Biochemist: How does a binder grip a surface where leucines and a tyrosine lie among lysine, arginine and glutamate? It has to cover the nonpolar groups without stranding the charges. The target is a conserved protein from Enterobacterales, and the binder is a helical, 65-residue minibinder.

Target sequence: MKKVLIAGFISLAAGAFSFSAHAQQGGWNTNLTGPSFQYKGALASSPALLPPSGLGVTAAQSVTVIYWRYQLKSPAPIDLAVKLCAANRCVNLDGASGQTYGLQGVPANSEFRMLFYVPGSGRMVTSVDVASNEISVNYK

Starting binder: SEEAKEQAQQYFEFFAEEVDEMYGNDDAFLESYARVMLEEKAIRSNPAMKAEFRRLVDEYRRRRQ

The predicted pose of the binder on its target:
């Protein structure tokens, strides 16, 4: 290599350093309403949170991080427990919004569900009505 | 098939672990969680796996009664 080409070709490695790794990355977002429930002791599930149609997300792609948010129509019961689940894995959600790596590695086209639960028994004075379940699934 | 039974066992073990972590003896919780699991795509799309998962859950509920 001539001296001038070495100095000028730090960017030359640029053509060779152009990785295709980013070509496999992507993300999708879905937002659905529900569930509604008024009894303690039983789990209630959102509808399946799926990739929007036409995106071509496949099981060969793997989840990295999920940004999640849910909104209730009324203040949450004190002991409300919420999980985000896909396949045979769940993570506990703390608060009403956040991010999680706890589903890393599941298929990116999984059917995600938010599961809501209030410990105990009996009817609550006010129903729990989930106005919004939003996930932003990132994958590679 | 034997593959479907093995897959059902894996989902059942996950289910049982979650139930044990979340106040173990509440039958209403157990029933509602099992119903959610039966909606999982891998289970609902495979009748043999679905049937085996139900059998395992029913046995688990009987043992806890």
């Amino acid at each position: 290599m001539k001296k001038v080409l070495i100095a000028g070709f730090i960017s030359l490695a640029a053509g060779a350093f152009s990785f295709s790794a980013h070509a496999q990355q992507g993300g999708w977002n879905t937002n659905l309403t529900g569930p509604s429930f008024q009894y303690k002791g039983a789990l209630a599930s959102s509808p399946a949170l799926l990739p929007p149609s036409g995106l071509g997300v496949t099981a060969a792609q793997s989840v990295t991080v999920i940004y999640w948010r849910y909104q209730l129509k009324s203040p949450a019961p004190i002991d409300l427990a919420v999980k985000l689940c896909a396949a045979n894995r769940c993570v506990n959600l703390d608060g009403a919004s956040g991010q999680t790596y706890g589903l890393q590695g599941v298929p990116a086209n999984s059917e995600f569900r938010m599961l809501f639960y209030v410990p105990g028994s009996g009817r609550m004075v006010t129903s729990v009505d989930v106005a919004s379940n939003e996930i932003s699934v990132n994958y590679k | 098939s034997e593959e479907a039974k093995e897959q059902a066992q894996q989902y059942f073990e996950f289910f049982a672990e979650e139930v044990d972590e979340m106040y173990g003896n509440d039958d209403a919780f157990l029933e509602s969680y099992a119903r959610v699991m039966l909606e999982e795509k891998a289970i609902r799309s495979n009748p043999a796996m679905k049937a085996e998962f139900r059998r395992l859950v029913d046995e688990y509920r009987r043992r806890r009664q």

Structural biologist: Every structure and outcome here is computed, not measured. Each variant is compared with the parent sequence, meaning the best binder so far.

Biochemist: Binder Phe14, in helix 1, rests against target Asn88, Arg89 and Cys90. Is Phe14Gly likely to hurt the interaction?

Structural biologist: No, predicted binding stays about the same, and the parent keeps Phe14. Glycine only grazes target Asn88, but binder Tyr11 gains contact with target Ala87, and binder Glu39 a backbone hydrogen bond to target Arg113. These may offset the missing ring.

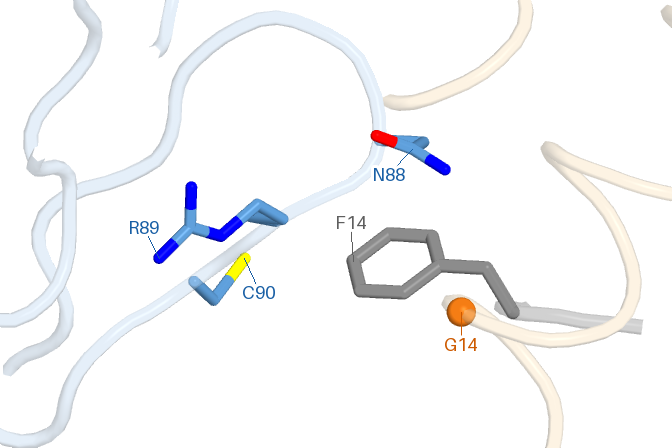
Phe14Gly beside target Asn88, Arg89 and Cys90, with the old side chain gray, the new residue orange and target residues blue. Dashes in these pictures mark polar contacts in a single prediction; some don't hold up in repeat predictions, and the text doesn't count them.

Biochemist: Binder Ala28, in helix 2, brushes target Gly41 and Ala42. Binder Arg44, in helix 3, forms a salt bridge with target Glu111, close to the like charge of target Arg113. What comes of Ala28Glu + Arg44His?

Structural biologist: A reduction in predicted binding, so neither replacement stays. No reliable bound arrangement emerges. Losing the salt bridge may contribute, but the two effects cannot be separated.

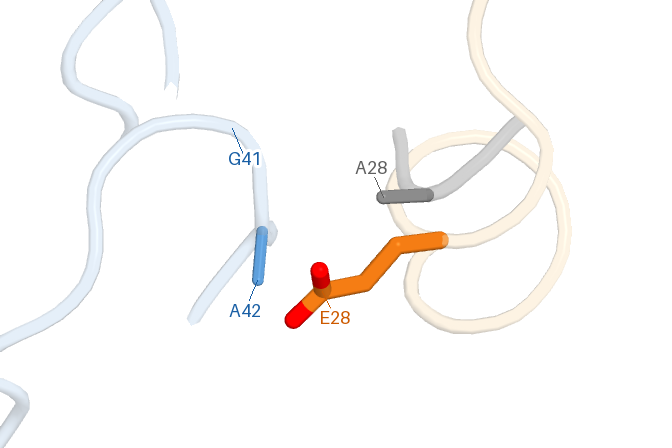
Ala28Glu beside target Gly41 and Ala42.

Biochemist: Binder Gly24, in the loop after helix 1, has no lasting target contact. True or false: Gly24Val and the parent bind about equally?

Structural biologist: False; the variant is predicted to bind better and becomes the parent sequence. Valine meets target Tyr117, probably extending the nonpolar interface, and binder Glu40 gains a salt bridge with target Arg113.

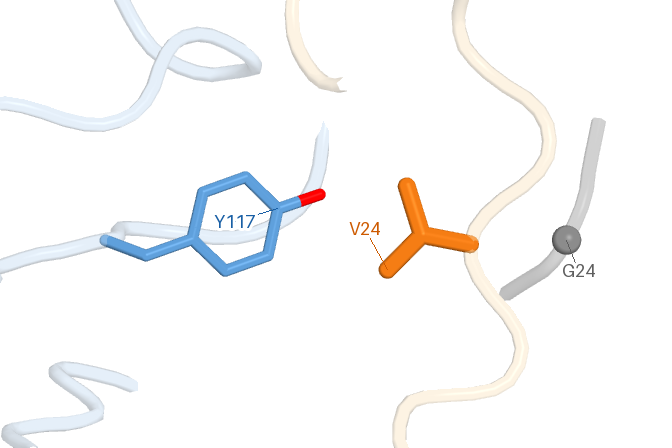
Gly24Val beside target Tyr117.

Biochemist: Binder Asp26, in the same loop, skims target Gly41 and Gly120. Does Asp26Leu compromise binding?

Structural biologist: Yes, severely in the prediction, so Asp26 stays. The variant cannot be placed reliably. Such light contacts don't explain the loss, though aspartate may help shape the loop.

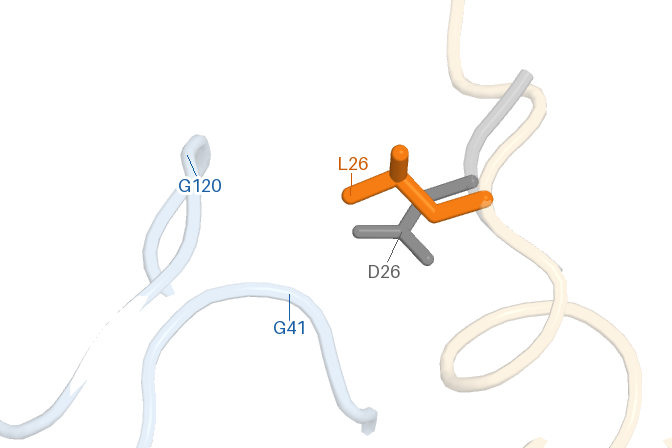
Asp26Leu beside target Gly41 and Gly120.

Biochemist: Binder Lys41, in helix 3, lies against target Glu111. Would Lys41Ser weaken the interaction?

Structural biologist: Yes, it is expected to, and the parent is unchanged. Serine hardly reaches that glutamate, which suggests that length or positive charge helps here.

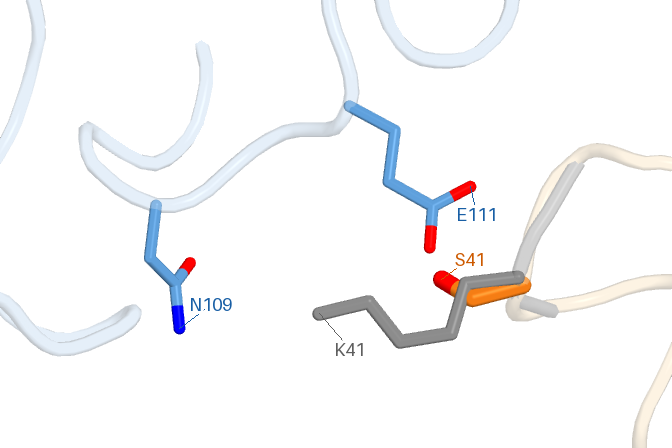
Lys41Ser beside target Asn109 and Glu111.

Biochemist: Binder Tyr33, in helix 2, leans on target Leu43. What is the outcome of Tyr33Ile?

Structural biologist: A large drop in computed binding, so Tyr33 remains. The bound geometry becomes uncertain. Isoleucine is hydrophobic, but its shorter, branched shape may not fill the ring's space.

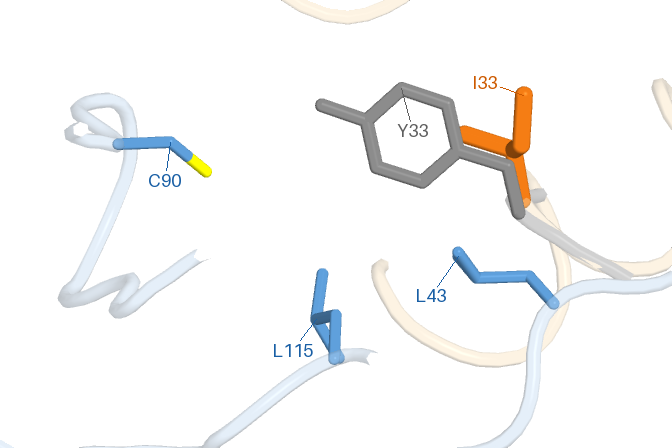
Tyr33Ile beside target Leu43, Cys90 and Leu115.

Biochemist: Binder Met22, in helix 1, touches target Lys83 and Tyr117. Is it true that Met22His binds about as well as the parent?

Structural biologist: No, it is predicted to bind worse and is set aside. Histidine still meets target Lys83, but both it and binder Val24 lose target Tyr117. A small polar ring seems to cover this patch poorly.

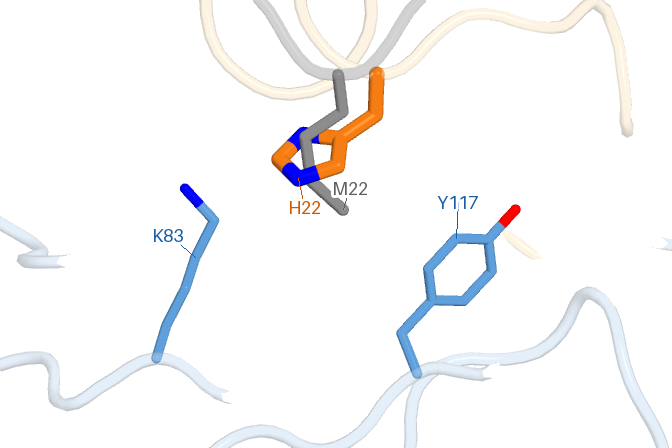
Met22His beside target Lys83 and Tyr117.

Biochemist: Binder Phe29, in helix 2, contacts target Leu43 and Tyr117 and shares a backbone hydrogen bond with target Gly41. Binder Tyr33 touches the same leucine. Does Phe29Ile + Tyr33Ile compromise binding?

Structural biologist: Yes, modelled binding is far worse, and both rings stay. The variant has no dependable placement. Tyr33Ile alone is already very damaging, so the cost of Phe29Ile is unknown.

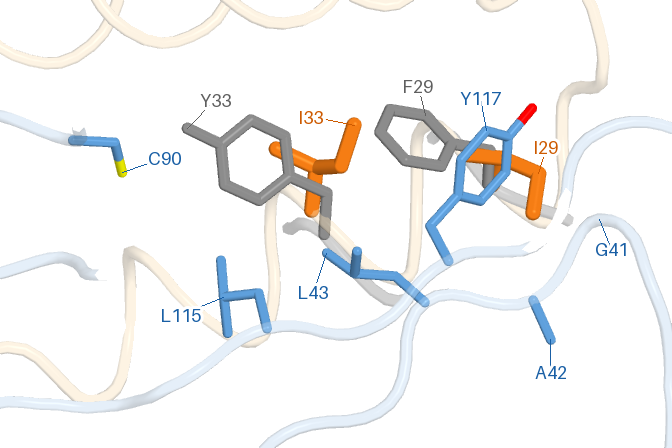
Phe29Ile + Tyr33Ile beside target Gly41, Leu43, Leu115 and Tyr117.

Biochemist: Back to binder Met22, against target Lys83 and Tyr117. Is Met22Trp likely to hurt?

Structural biologist: No, it is predicted to help, and it joins the parent sequence. Tryptophan keeps both contacts and adds target Leu43 and Leu115, while binder Glu18 reaches target Cys90. The broad ring probably covers enough nonpolar surface, including the lysine's hydrocarbon stem, to outweigh what binder Tyr11, Phe14 and Val36 lose at target Asn88, Cys90 and Leu115, respectively.

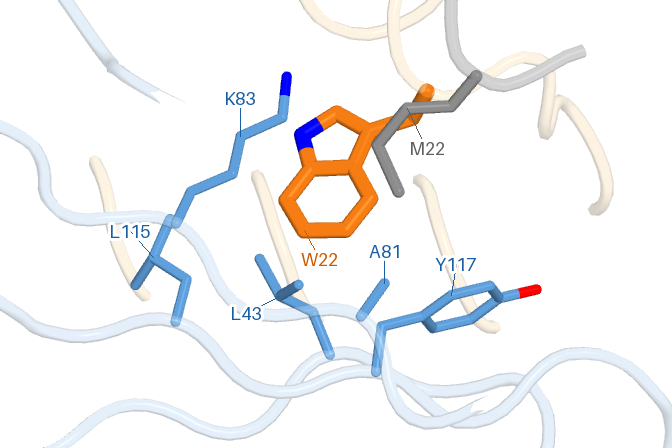
Met22Trp beside target Leu43, Ala81, Lys83, Leu115 and Tyr117.

Biochemist: Binder Glu39, in helix 2, makes a backbone hydrogen bond to target Arg113. What does Glu39Gly do to binding?

Structural biologist: It brings a steep predicted reduction, so Glu39 stays. No trustworthy complex emerges. Glycine could make the same backbone bond, so its flexibility may be the trouble, loosening the end of the helix.

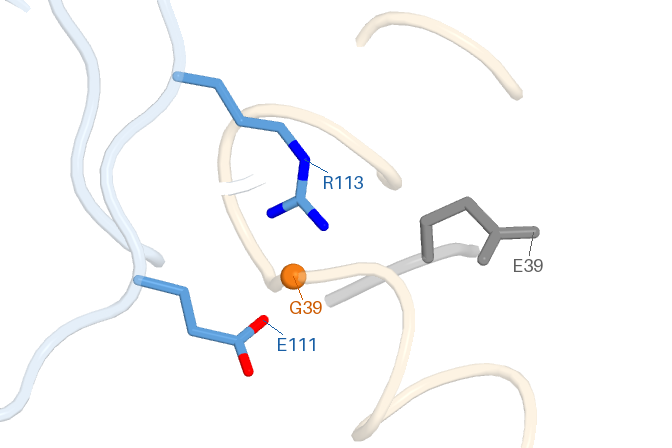
Glu39Gly, overlaid on the earlier design's pose, beside target Glu111 and Arg113.

Biochemist: Binder Trp22 spans target Leu43, Lys83, Leu115 and Tyr117. True or false: Trp22Ser roughly matches the parent?

Structural biologist: False; its computed binding is far worse, and tryptophan stays. Serine makes no persistent contact, apparently being too small to cover the patch. Other contacts shift: binder Tyr33 and Val36 pick up target Leu115, for instance, while binder Glu39 loses its bond to target Arg113.

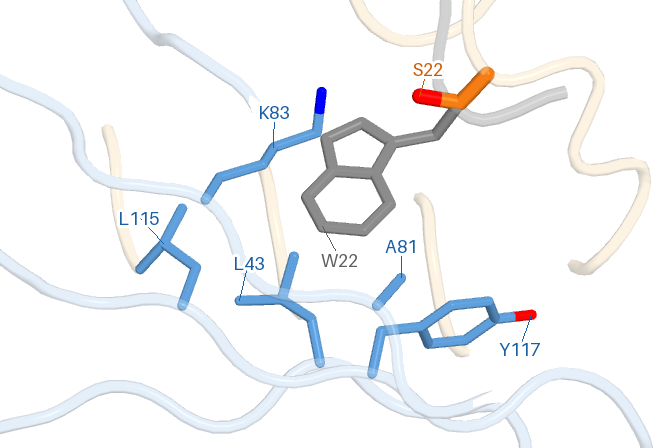
Trp22Ser beside target Leu43, Lys83, Leu115 and Tyr117.

Biochemist: Binder Ala28 only brushes target Gly41 and Ala42. Does Ala28Arg compromise binding?

Structural biologist: No, it is predicted to roughly match the parent, which keeps alanine. Arginine hydrogen-bonds to the backbone of target Lys40, but at the interface's edge that may do little more than replace a bond to water.

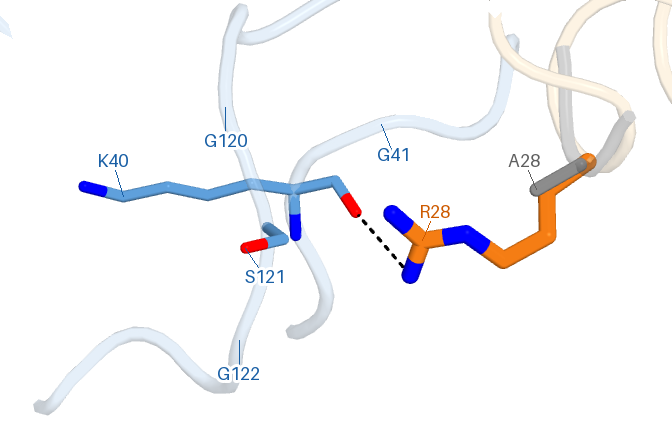
Ala28Arg beside target Lys40, Gly41 and Gly120.

Biochemist: Binder Trp22 touches positively charged target Lys83, along with the leucines and tyrosine. Would Trp22Glu hurt the interaction?

Structural biologist: Yes, the expected loss is large, so Trp22 remains. The variant's position on the target is unresolved. Any attraction to the lysine probably cannot repay losing the ring and putting a charge against nonpolar groups.

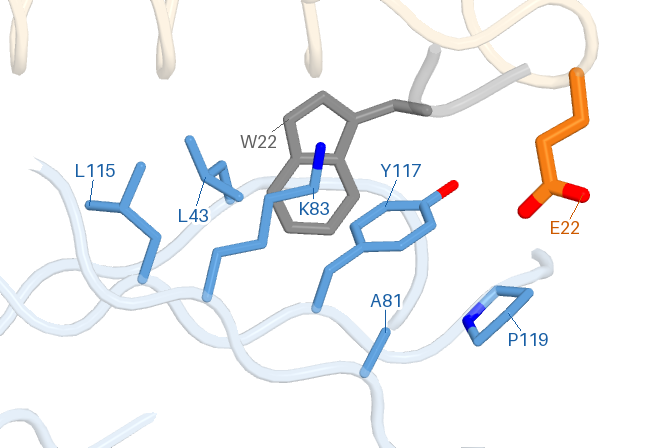
Trp22Glu, overlaid on the earlier design's pose, beside target Leu43, Lys83, Leu115 and Tyr117.

Biochemist: Binder Glu18, in helix 1, forms a salt bridge with target Lys83 and touches target Cys90. Binder Lys41 rests on target Glu111. What results from Glu18Gln + Lys41Arg?

Structural biologist: A predicted improvement, and both replacements enter the parent sequence. Glutamine hydrogen-bonds to target Lys83 and keeps the cysteine contact. Arginine stays against target Glu111, adding a salt bridge to it and a hydrogen bond to the backbone of target Asn109. Its branched, charged tip plausibly suits that loop, but neither replacement can be credited alone.

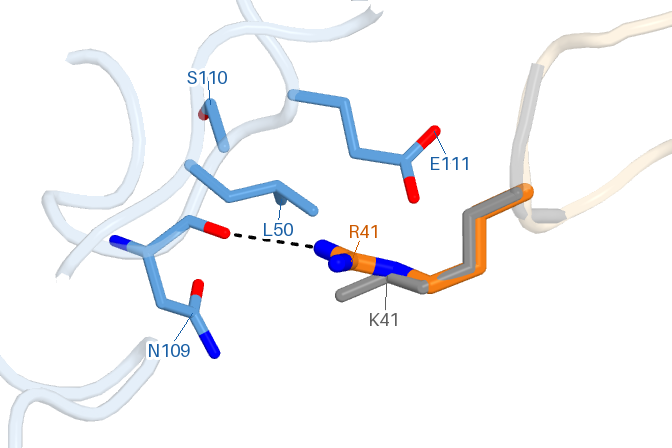
Lys41Arg beside target Leu50, Asn109, Ser110 and Glu111.

Biochemist: Binder Gln7, in helix 1, has no consistent partner on the target. Gln7Lys and the parent bind about equally: true or false?

Structural biologist: True, according to the prediction, and Gln7 stays. Lysine finds no partner either, which probably explains the indifference.

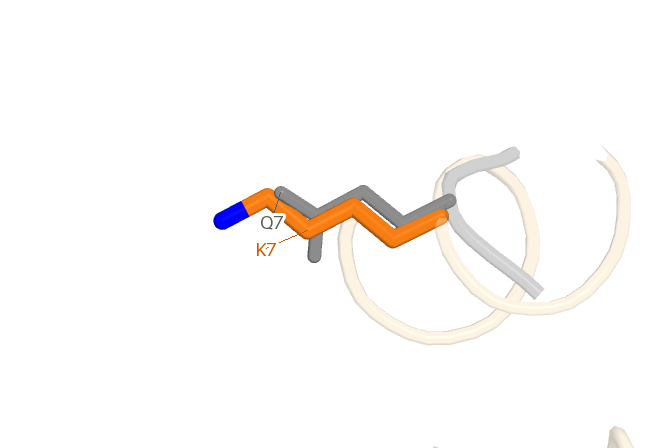
Gln7Lys, with no target residue near enough to be drawn.

Biochemist: Binder Arg41 engages target Glu111 and the backbone of target Asn109. Does Arg41Ser compromise binding?

Structural biologist: Yes, modelled binding weakens, so arginine stays. Serine hydrogen-bonds to target Glu111, and binder Tyr33 gains target Leu115, but the salt bridges from binder positions 41 and 44 both disappear. As with Lys41Ser, a short neutral side chain seems a poor substitute for a long positive one.

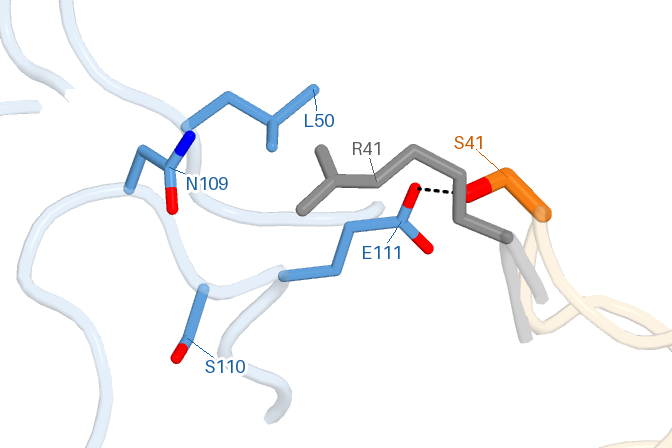
Arg41Ser beside target Leu50, Asn109, Ser110 and Glu111.

Biochemist: Which design comes out best overall?

Structural biologist: The one carrying Glu18Gln + Met22Trp + Gly24Val + Lys41Arg. It is predicted to bind far better than the starting design, with a confidently modelled interface.

Final binder: SEEAKEQAQQYFEFFAEQVDEWYVNDDAFLESYARVMLEERAIRSNPAMKAEFRRLVDEYRRRRQ

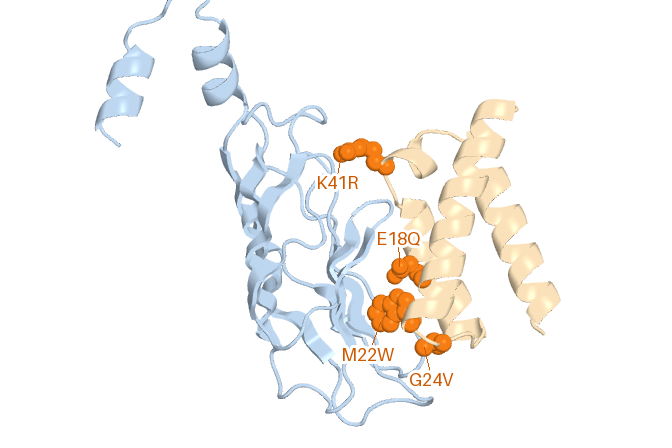
The whole final complex, with the target pale blue, the binder pale orange and side chains that differ from the start as orange spheres.

Biochemist: So what does this target want from a binder?

Structural biologist: The predictions favor broad nonpolar cover over target Leu43, Leu115 and Tyr117. In the binder, that means tryptophan at 22, valine at 24 and tyrosine at 33. Binder Phe29 and Ser32 also lie against this patch and hydrogen-bond to the target backbone, though neither is varied alone.

Around that center, they favor a long positive side chain at binder position 41, with binder Arg44 nearby, facing target Glu111. Binder Gln18 and Glu21 supply polar partners for target Lys83, and binder Glu40 pairs with target Arg113, although their separate contributions are unknown.

They disfavor smaller polar or acidic residues at binder position 22, serine at 41 and isoleucine at 33. Leucine at 26 and glycine at 39 are also costly, perhaps because they disturb the binder's own shape. Binder positions 7, 14 and 28 tolerate the single replacements tried, with no predicted gain.